# Fitting a minibinder to a PadR family regulator

A protein surface that mixes hydrocarbon, charge and exposed backbone poses several problems at once. A binder must cover the nonpolar side chains without crowding them, accommodate nearby acids and bases, and replace the hydrogen bonds that polar groups would otherwise make with water. The site considered here, on a PadR family transcriptional regulator from Bacillota, had this mixed character.

Target sequence: MPKKSIYFKFDMLILSLLKQRDCCGYEITNSIKELSDGVIDIKEGSLYPSLYKMVDKGYISSKDEYVNRKLRVYYHIEDAGKEYLEQLIKEYLL

Starting binder sequence: MLTKKEKKMYELFENNGFEEFGGIPNFNSLSDEEKEKVVRAIVKLMGDEFEKEMEELEEEEEE

Structure prediction before any mutation:
Amino acid sequence: MPKKSIYFKFDMLILSLLKQRDCCGYEITNSIKELSDGVIDIKEGSLYPSLYKMVDKGYISSKDEYVNRKLRVYYHIEDAGKEYLEQLIKEYLL
Amino acid sequence: MLTKKEKKMYELFENNGFEEFGGIPNFNSLSDEEKEKVVRAIVKLMGDEFEKEMEELEEEEEE
Repeated sequence: MPKKSIYFKFDMLILSLLKQRDCCGYEITNSIKELSDGVIDIKEGSLYPSLYKMVDKGYISSKDEYVNRKLRVYYHIEDAGKEYLEQLIKEYLL
Repeated sequence: MLTKKEKKMYELFENNGFEEFGGIPNFNSLSDEEKEKVVRAIVKLMGDEFEKEMEELEEEEEE
């Protein structure tokens, strides 16, 4: 059978959450941690390289926002990112 | 205890696994309680998407 890359599951989690709403990096890690009752505890050192890669590929976009004079970077899933998520799920199932 | 969708996802993860990476645990190294927590979280995040793709695969097999 064809080899499956299970490393892409990290991207699936990120994209699935962003499909529901735009998030900053903290909101991504905190939401997933809360949903899994702490079992999935994504590390920032792993999160941001994946976010940067997906921005570079056009799967998500980033926007600088100022909230209470504090800079936050929010991420938004693009149509290409939605297609990528679908492809990741299909590949996981095969 | 688990829903039908959650049981299906649980079996999927046991067969295909979750490799440990960046705070995502290896699924088969988790306790039963931890596995259930992960499965419930994944179903809330993308359970509908998984179900859709699984149904499409079943239709293709019927020809």

All structures and binding outcomes below were computational predictions, and none was measured in an experiment.

In the starting model, the binder's first helix rested on target Tyr92 and Leu93, and its connecting loop passed over target Phe10 and Val39. Its second helix ran from target Val39 past Leu35 and Leu13 to Ile89 and Leu93. This design was the first running best. Throughout, target residues are identified as such, and all other residues and all mutations belong to the binder.

## 1. Leu12Pro/Lys37Arg/Val38Pro

Leu12Pro/Lys37Arg/Val38Pro made the modelled interaction much weaker, and no reliable complex was predicted. Leu12 had covered target Tyr92 and Leu93, Lys37 had paired with target Asp37, and Val38 had met target Val39 and Ile40. Proline lacks the amide hydrogen that a helix needs, so both helices were probably disrupted.

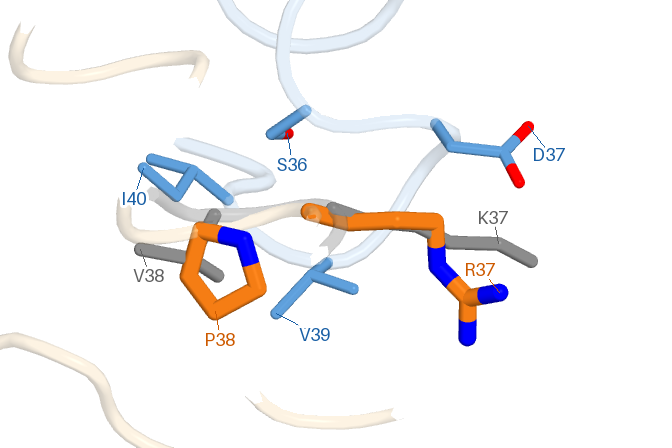
Lys37Arg/Val38Pro is shown with old side chains in gray, new ones in orange, and target residues, including Asp37, Val39 and Ile40, in blue. Here and below, any dashes link polar atoms that lie close in one sampled model; a bond that most other predictions lack is treated as absent in the text.

## 2. Gly17Glu/Glu34Lys/Ala41Gln

The Gly17Glu/Glu34Lys/Ala41Gln variant was expected to be a weaker binder. Lys34 traded packing on target Val39 for a salt bridge to target Asp37, while Gln41 kept target Leu35 but lost Ser36. The binder shifted, the backbone hydrogen bond at position 17 moved from target Tyr92 to Phe8, and Phe13 and Asn16 stopped packing against that tyrosine. These losses may have outweighed the new ion pair.

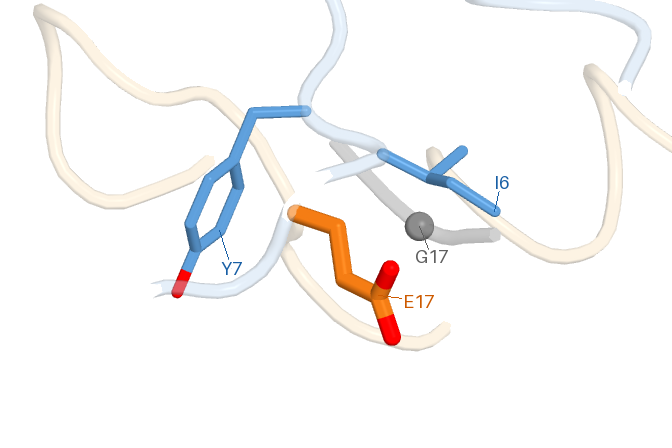
Gly17Glu appears beside target Ile6 and Tyr7.

## 3. Phe13Asn/Ala41Asp/Glu49Lys

With Phe13Asn/Ala41Asp/Glu49Lys, the modelled interaction became far weaker, and the binder's placement was uncertain. The mutations removed an aromatic partner of target Tyr92, put an acid where alanine had met target Leu35, and reversed the charge that had paired with target Lys19. Any of these could have contributed.

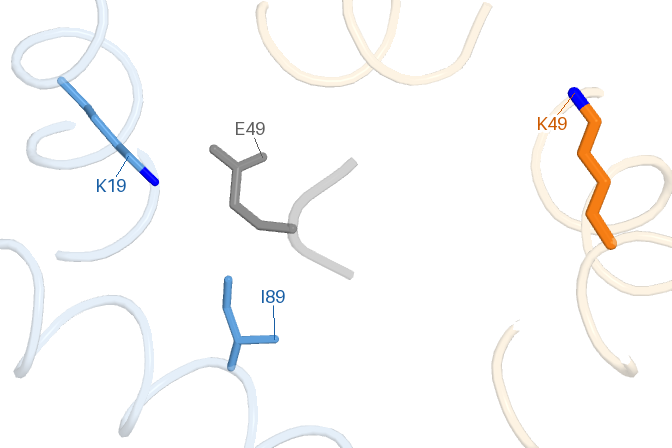
Glu49Lys is drawn near target Lys19 and Ile89, with the variant laid onto the earlier design's pose.

## 4. Phe18Arg/Lys37Arg/Lys44Ile/Phe50Ser

Phe18Arg/Lys37Arg/Lys44Ile/Phe50Ser gave a much weaker predicted binder with no dependable binding geometry. Phe18, Lys37 and Lys44 had contacted target Lys9, Asp37 and Leu35, respectively. Phe50 had spanned target Ile89, Tyr92 and Leu93, so replacing its ring with a small polar group was a plausible cause, though not an isolated one.

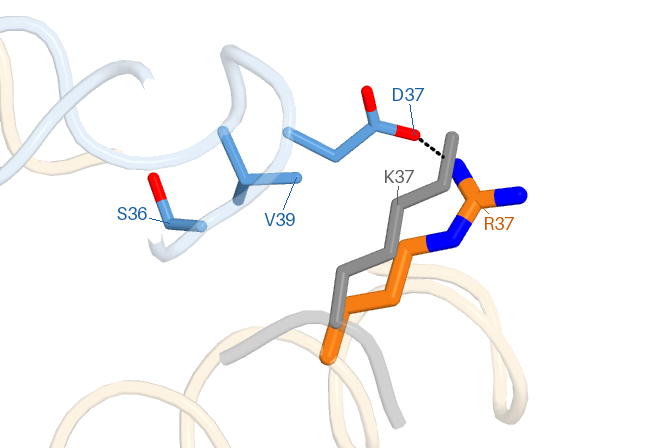
Lys37Arg is shown with target Ser36, Asp37 and Val39.

## 5. Asn16Arg/Phe21Pro/Met46Ala/Glu53His

Asn16Arg/Phe21Pro/Met46Ala/Glu53His left the modelled interaction about as strong as before and was not kept. In the loop, Arg16 extended its contacts to target Leu93, but Pro21 only grazed target Phe10. In the second helix, Ala46 gave up target Met12 and Leu13, while His53 removed a negative charge beside target Glu86. Gains and losses may have cancelled.

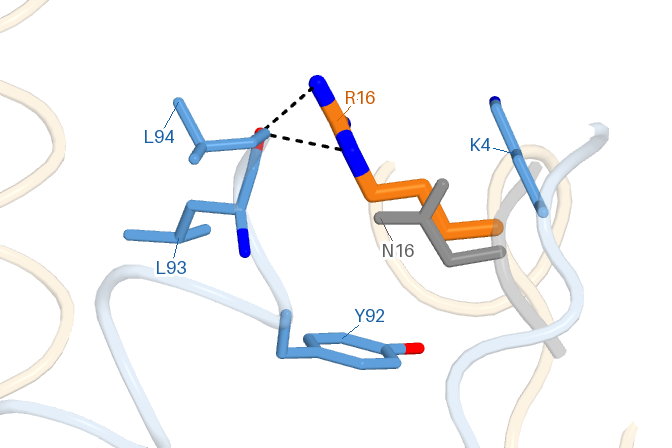
Asn16Arg appears with target Lys4, Tyr92, Leu93 and Leu94.

## 6. Gly22Ile/Glu49His/Phe50Gln

After Gly22Ile/Glu49His/Phe50Gln, the modelled interaction was weaker. Ile22 lost the loop's backbone hydrogen bond to target Lys43, and His49 lost the salt bridge to target Lys19. Gln50 merely brushed target Leu93, again suggesting that a polar side chain was a poor replacement for phenylalanine on this nonpolar patch.

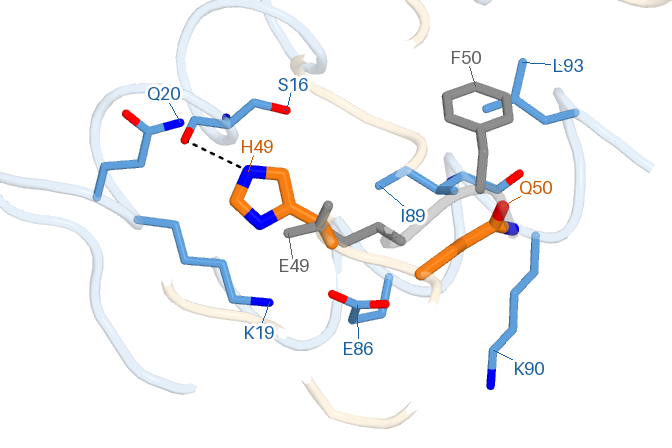
Glu49His/Phe50Gln is shown near target Lys19, Glu86, Ile89 and Leu93.

## 7. Asn16Arg/Leu45Ile/Met46Ala

Asn16Arg/Leu45Ile/Met46Ala made no appreciable difference to predicted binding, so the starting design stayed. Ile45 retained leucine's contacts with target Leu17 and Leu35, added target Leu13, Ser16 and Ile32, and hydrogen-bonded through its backbone to target Gln20. Arg16 gained a bond to the backbone of target Leu93. However, Ala46 lost methionine's packing, and several loop contacts disappeared.

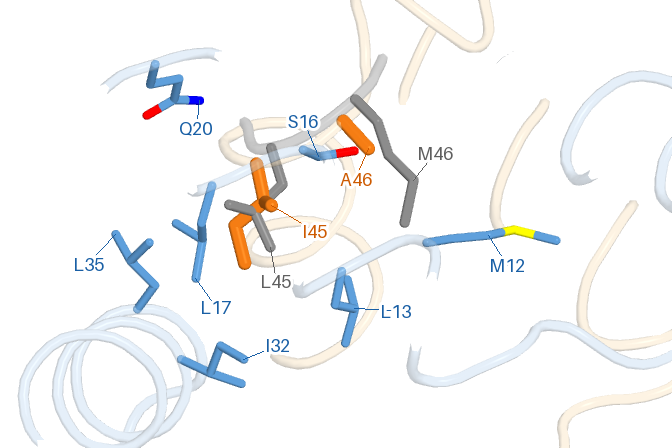
Leu45Ile/Met46Ala is drawn among target Met12, Leu13, Leu17, Ile32 and Leu35.

## 8. Asn16Arg/Glu19Asp/Leu45Ile/Met54Leu

The Asn16Arg/Glu19Asp/Leu45Ile/Met54Leu variant was expected to bind about as well as the running best and was set aside. Arg16 bonded to the backbone of target Leu93 and Leu94, and Ile45 again reached target Leu13 and Gln20. Perhaps offsetting this, Asp19 left target Ile6, and Leu54 scarcely reached methionine's former partner, target Leu93.

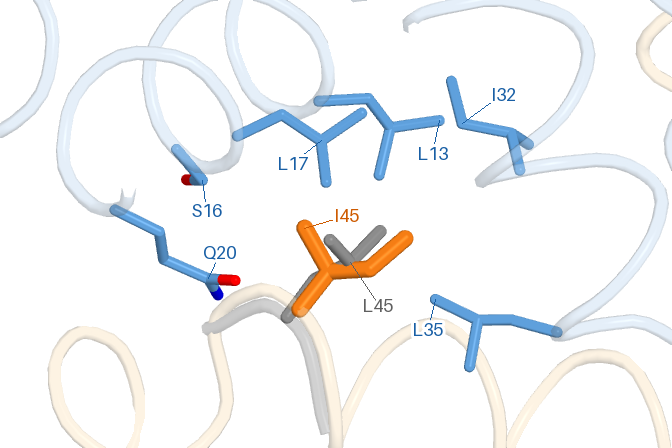
Leu45Ile appears with target Leu13, Leu17, Gln20 and Leu35.

## 9. Gly22Ser/Glu34Leu/Ala41Tyr

Gly22Ser/Glu34Leu/Ala41Tyr weakened the modelled interaction. Leu34 and Tyr41 found no partners beyond the original target Val39, Leu35 and Ser36, while the loop lost its backbone bonds to target Asp41 and Lys43. Both replacements of Gly22 had now lost the latter bond, suggesting that it depended on a conformation most accessible to glycine.

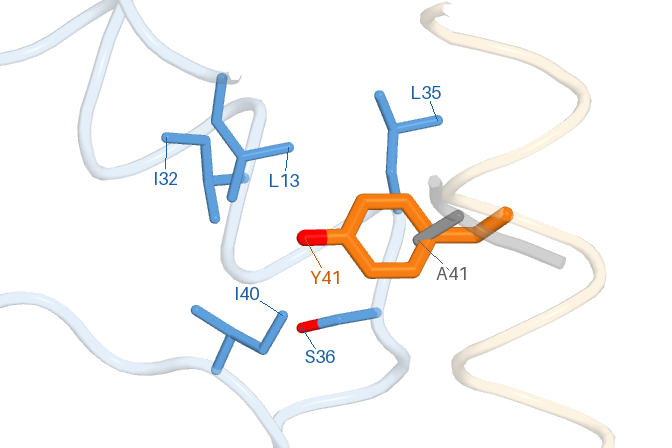
Ala41Tyr is shown beside target Ile32, Leu35, Ser36 and Ile40.

## 10. Glu19Leu/Gly23Glu/Ile24Phe

With Glu19Leu/Gly23Glu/Ile24Phe, predicted strength was essentially unchanged, and the starting design remained the running best. Leu19 moved from target Ile6 to Phe8 and Phe10, and Phe24 from target Phe10 and Leu13 to Val39 and Ile40. Glu23 hydrogen-bonded to target Ser46 in place of Asp41. The loop had apparently exchanged one set of contacts for a comparable one.

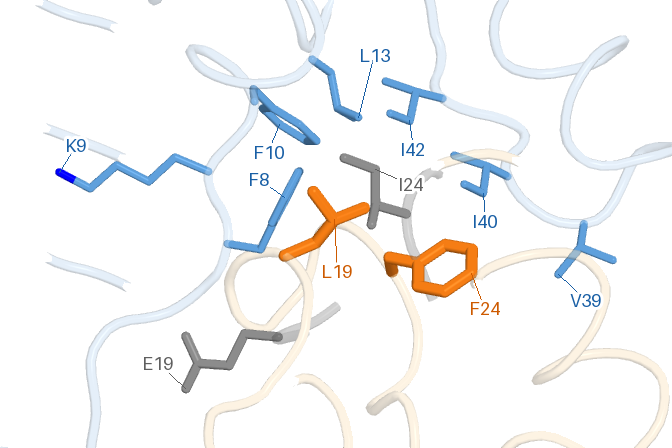
Glu19Leu/Ile24Phe is drawn with target Phe8, Phe10, Val39 and Ile40, with the old binder laid onto the new pose.

## 11. Lys5Arg/Phe13Leu/Glu53Lys

Lys5Arg/Phe13Leu/Glu53Lys made the modelled interaction stronger and became the running best. Lys53 replaced an acid near target Glu86 with a complementary charge and added packing on target Leu93. In the first helix, Leu13 met target Phe8 instead of Tyr92, while position 5 still had no persistent contact.

The loop also rearranged. Gly22 lost its bond to target Lys43, but Gly17 and Glu19 now paired with the backbone of target Phe8. Relief of repulsion and a closer fit around that phenylalanine were both plausible explanations.

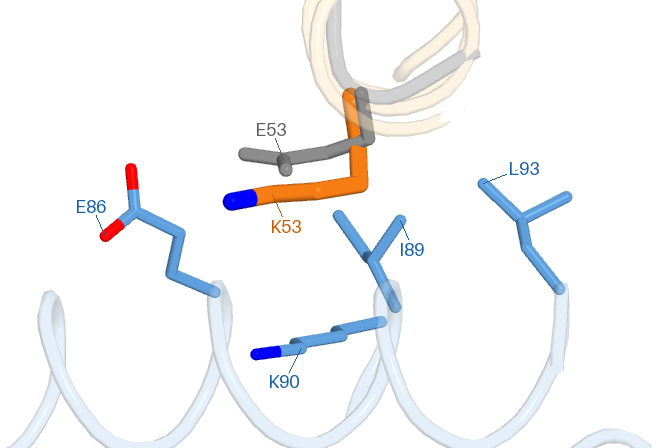
Glu53Lys appears with target Glu86, Ile89, Lys90 and Leu93.

## 12. Leu13Pro/Glu19Ser/Met46Ile

Adding Leu13Pro/Glu19Ser/Met46Ile to the new running best gave a far weaker predicted binder that could not be placed reliably. Leu13 and Glu19 had both engaged target Phe8, and Met46 had touched target Met12 and Ile89. Proline may have distorted the first helix, although its effect could not be separated from the others.

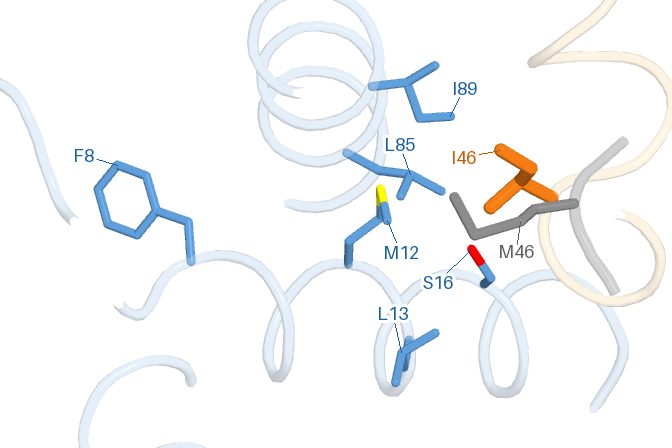
Met46Ile is shown among target Phe8, Met12, Leu13 and Ile89.

## 13. Ile24Val/Leu45Ile/Met46Ala

The Ile24Val/Leu45Ile/Met46Ala variant was expected to be a stronger binder, and all three mutations were carried forward. Ile45 gained target Ile32 and a backbone hydrogen bond to target Gln20, whereas Ala46 made only glancing contacts. Val24 kept target Phe10 but released Ile42, and Gly22 and Gly23 regained their backbone bonds to target Lys43 and Asp41.

Leu45Ile/Met46Ala had brought no net gain in variant 7. The smaller valine may have let the loop settle, or the mutations inherited from variant 11 may have changed the fit.

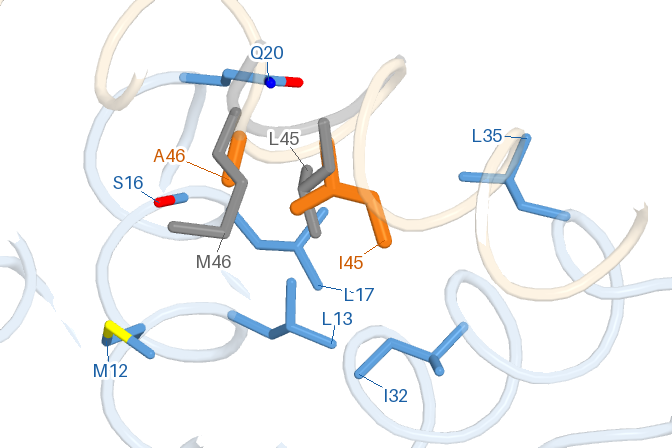
Leu45Ile/Met46Ala appears beside target Leu13, Leu17, Gln20, Ile32 and Leu35.

## 14. Asn16Gln/Glu19Asp/Gly23Glu/Leu30Pro

Asn16Gln/Glu19Asp/Gly23Glu/Leu30Pro greatly weakened the modelled interaction. Gln16 lost packing on target Ile6 and Tyr92, Asp19 detached from target Phe8 through Phe10, Glu23 traded target Asp41 for Ser46, and Pro30 left target Val39. Glu19Asp and Gly23Glu had each appeared in neutral variants, so the cost probably reflected their new surroundings or the combined disturbance of the loop.

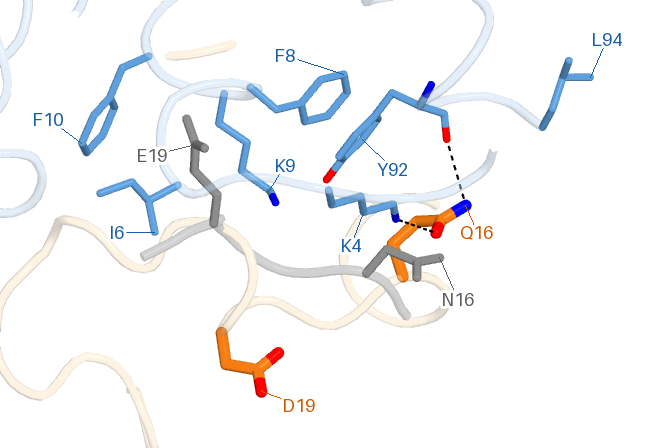
Asn16Gln/Glu19Asp is drawn with target Ile6, Phe8, Lys9, Phe10 and Tyr92.

## 15. Thr3Ser/Asn16Arg/Glu34Gln

After Thr3Ser/Asn16Arg/Glu34Gln, predicted binding was much the same, and variant 13 remained the running best. Arg16 added hydrogen bonds to the backbone of target Tyr92 and Leu94 but no longer lay against target Ile6. Gln34 covered target Val39 as glutamate had, and position 3 stayed outside the interface.

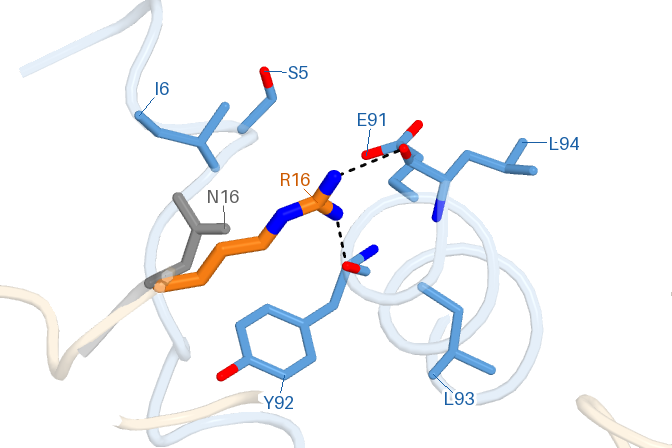
Asn16Arg is shown near target Ile6, Tyr92 and Leu94.

## 16. Met9Leu/Gly17Leu/Glu19Lys/Phe50Tyr

Met9Leu/Gly17Leu/Glu19Lys/Phe50Tyr was expected to bind far more weakly. Although Leu9 reached target Leu93 and Leu17 added a backbone bond to target Ile6, Lys19 lost the bonds to target Phe8 and Phe10. Phe50 had nestled among target Phe8, Met12, Ile89, Tyr92 and Leu93, yet Tyr50 retained only the isoleucine. Its hydroxyl was perhaps difficult to bury there.

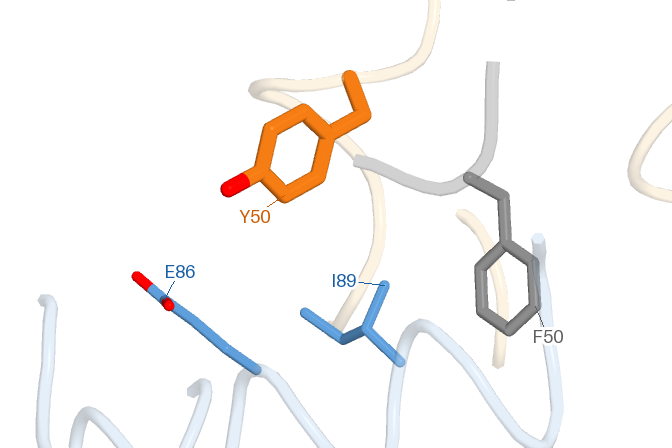
Phe50Tyr appears with target Glu86 and Ile89, with the old binder laid onto the new pose.

## 17. Val24Leu/Ala46Leu/Glu49Met/Leu57Gly

With Val24Leu/Ala46Leu/Glu49Met/Leu57Gly, the modelled interaction became much weaker. Leu24 gained target Ile42, Leu46 reached target Met12, and Met49 spread onto target Leu85, Glu86 and Ile89. However, the salt bridge to target Lys19 and the backbone bond to target Lys43 vanished. Gly57 also abandoned target Lys90 and Leu93, and its flexibility may have loosened the second helix.

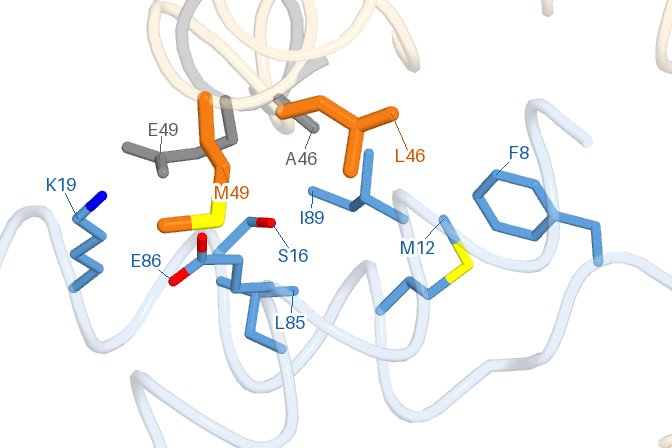
Ala46Leu/Glu49Met is drawn among target Met12, Lys19, Leu85, Glu86 and Ile89.

## 18. Asn16Arg/Asn26Asp/Glu34Gln/Glu63Gln

Asn16Arg/Asn26Asp/Glu34Gln/Glu63Gln strengthened the modelled interaction and became the running best. Arg16 preserved packing on target Ile6 and Tyr92 while adding a bond to the tyrosine's backbone, and Gln34 stayed on target Val39. Because the neutral variant 15 shared both mutations, Asn26Asp or Glu63Gln may have mattered. Neither position touched the target consistently, so the contacts did not explain the gain.

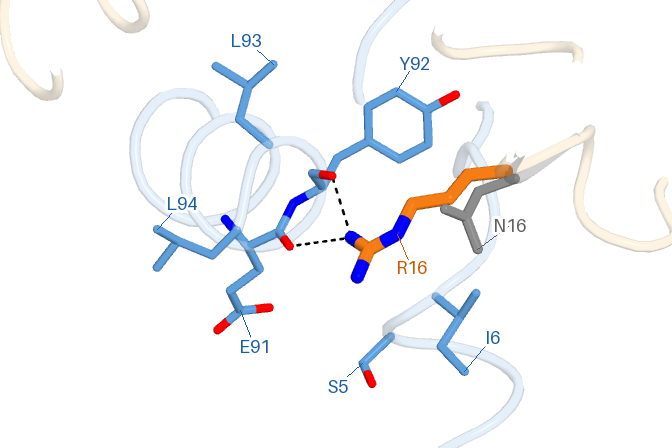
Asn16Arg is shown alongside target Ile6, Glu91, Tyr92 and Leu93.

## 19. Leu13Phe/Glu19Asp/Lys53His/Met54Leu

Leu13Phe/Glu19Asp/Lys53His/Met54Leu produced a much weaker predicted binder. Phe13 added contact with target Tyr92, and Leu54 kept target Leu93. His53, whose side chain is mostly uncharged at neutral pH, lost lysine's salt bridge to target Glu86 and its packing on target Leu93. The shorter Asp19 kept only its backbone bond to target Phe8. Either loss could have contributed.

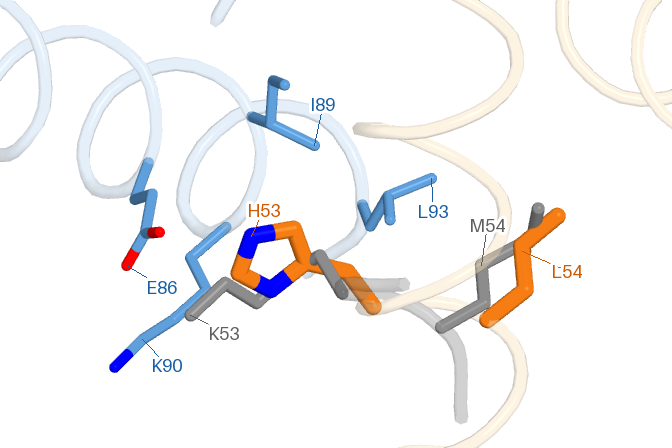
Lys53His/Met54Leu appears with target Glu86, Ile89, Lys90 and Leu93.

## The resulting design

Variant 18 was the best overall and was expected to be a far stronger binder than the starting design. It combined the mutations of variants 11, 13 and 18.

Final binder sequence: MLTKREKKMYELLENRGFEEFGGVPDFNSLSDEQKEKVVRAIVKIAGDEFEKKMEELEEEEEQ

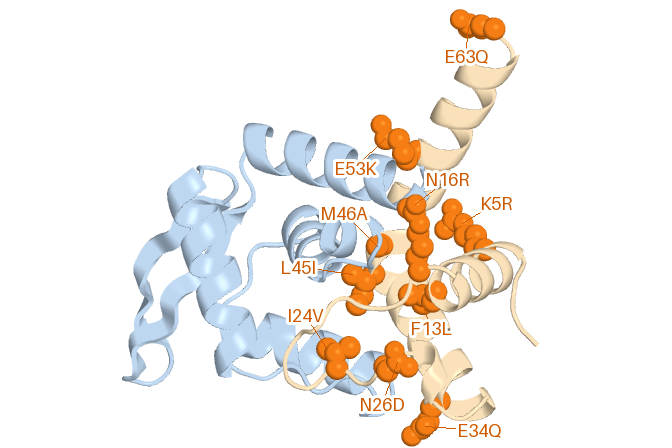
The whole final complex shows the target in pale blue, the binder in pale orange, and side chains that differ from the start as orange spheres.

## What this target wants from a binder

Because mutations were made in groups, preferences at single positions remained inferences. The predictions favored a nonpolar core, with Phe50 among target Phe8, Met12, Ile89, Tyr92 and Leu93, and Ile45 against target Leu13, Leu17, Ile32 and Leu35. Around it, Leu13, Phe18 and Ile42 covered target Phe8, while Leu12, Met54 and Leu57 covered target Leu93. Val38 met target Val39 and Ile40, and alanine sufficed at positions 41 and 46.

At the edges, the models favored complementary charges: Lys37 for target Asp37, Glu49 for target Lys19, and Lys53 for target Glu86. In the loop, they favored glycines at 17, 22 and 23 and glutamate at 19, all pairing with target backbone. Phe21 and a compact Val24 lay on target Phe10, and Arg16 could both pack against and hydrogen-bond to target Tyr92.

The predictions disfavored combinations that put proline in a helix, a polar group at position 50, or a larger residue at 17, 22 or 41. They also argued against replacing Glu19 once it had engaged the target backbone, and against adding hydrophobic bulk at the expense of salt bridges and backbone hydrogen bonds.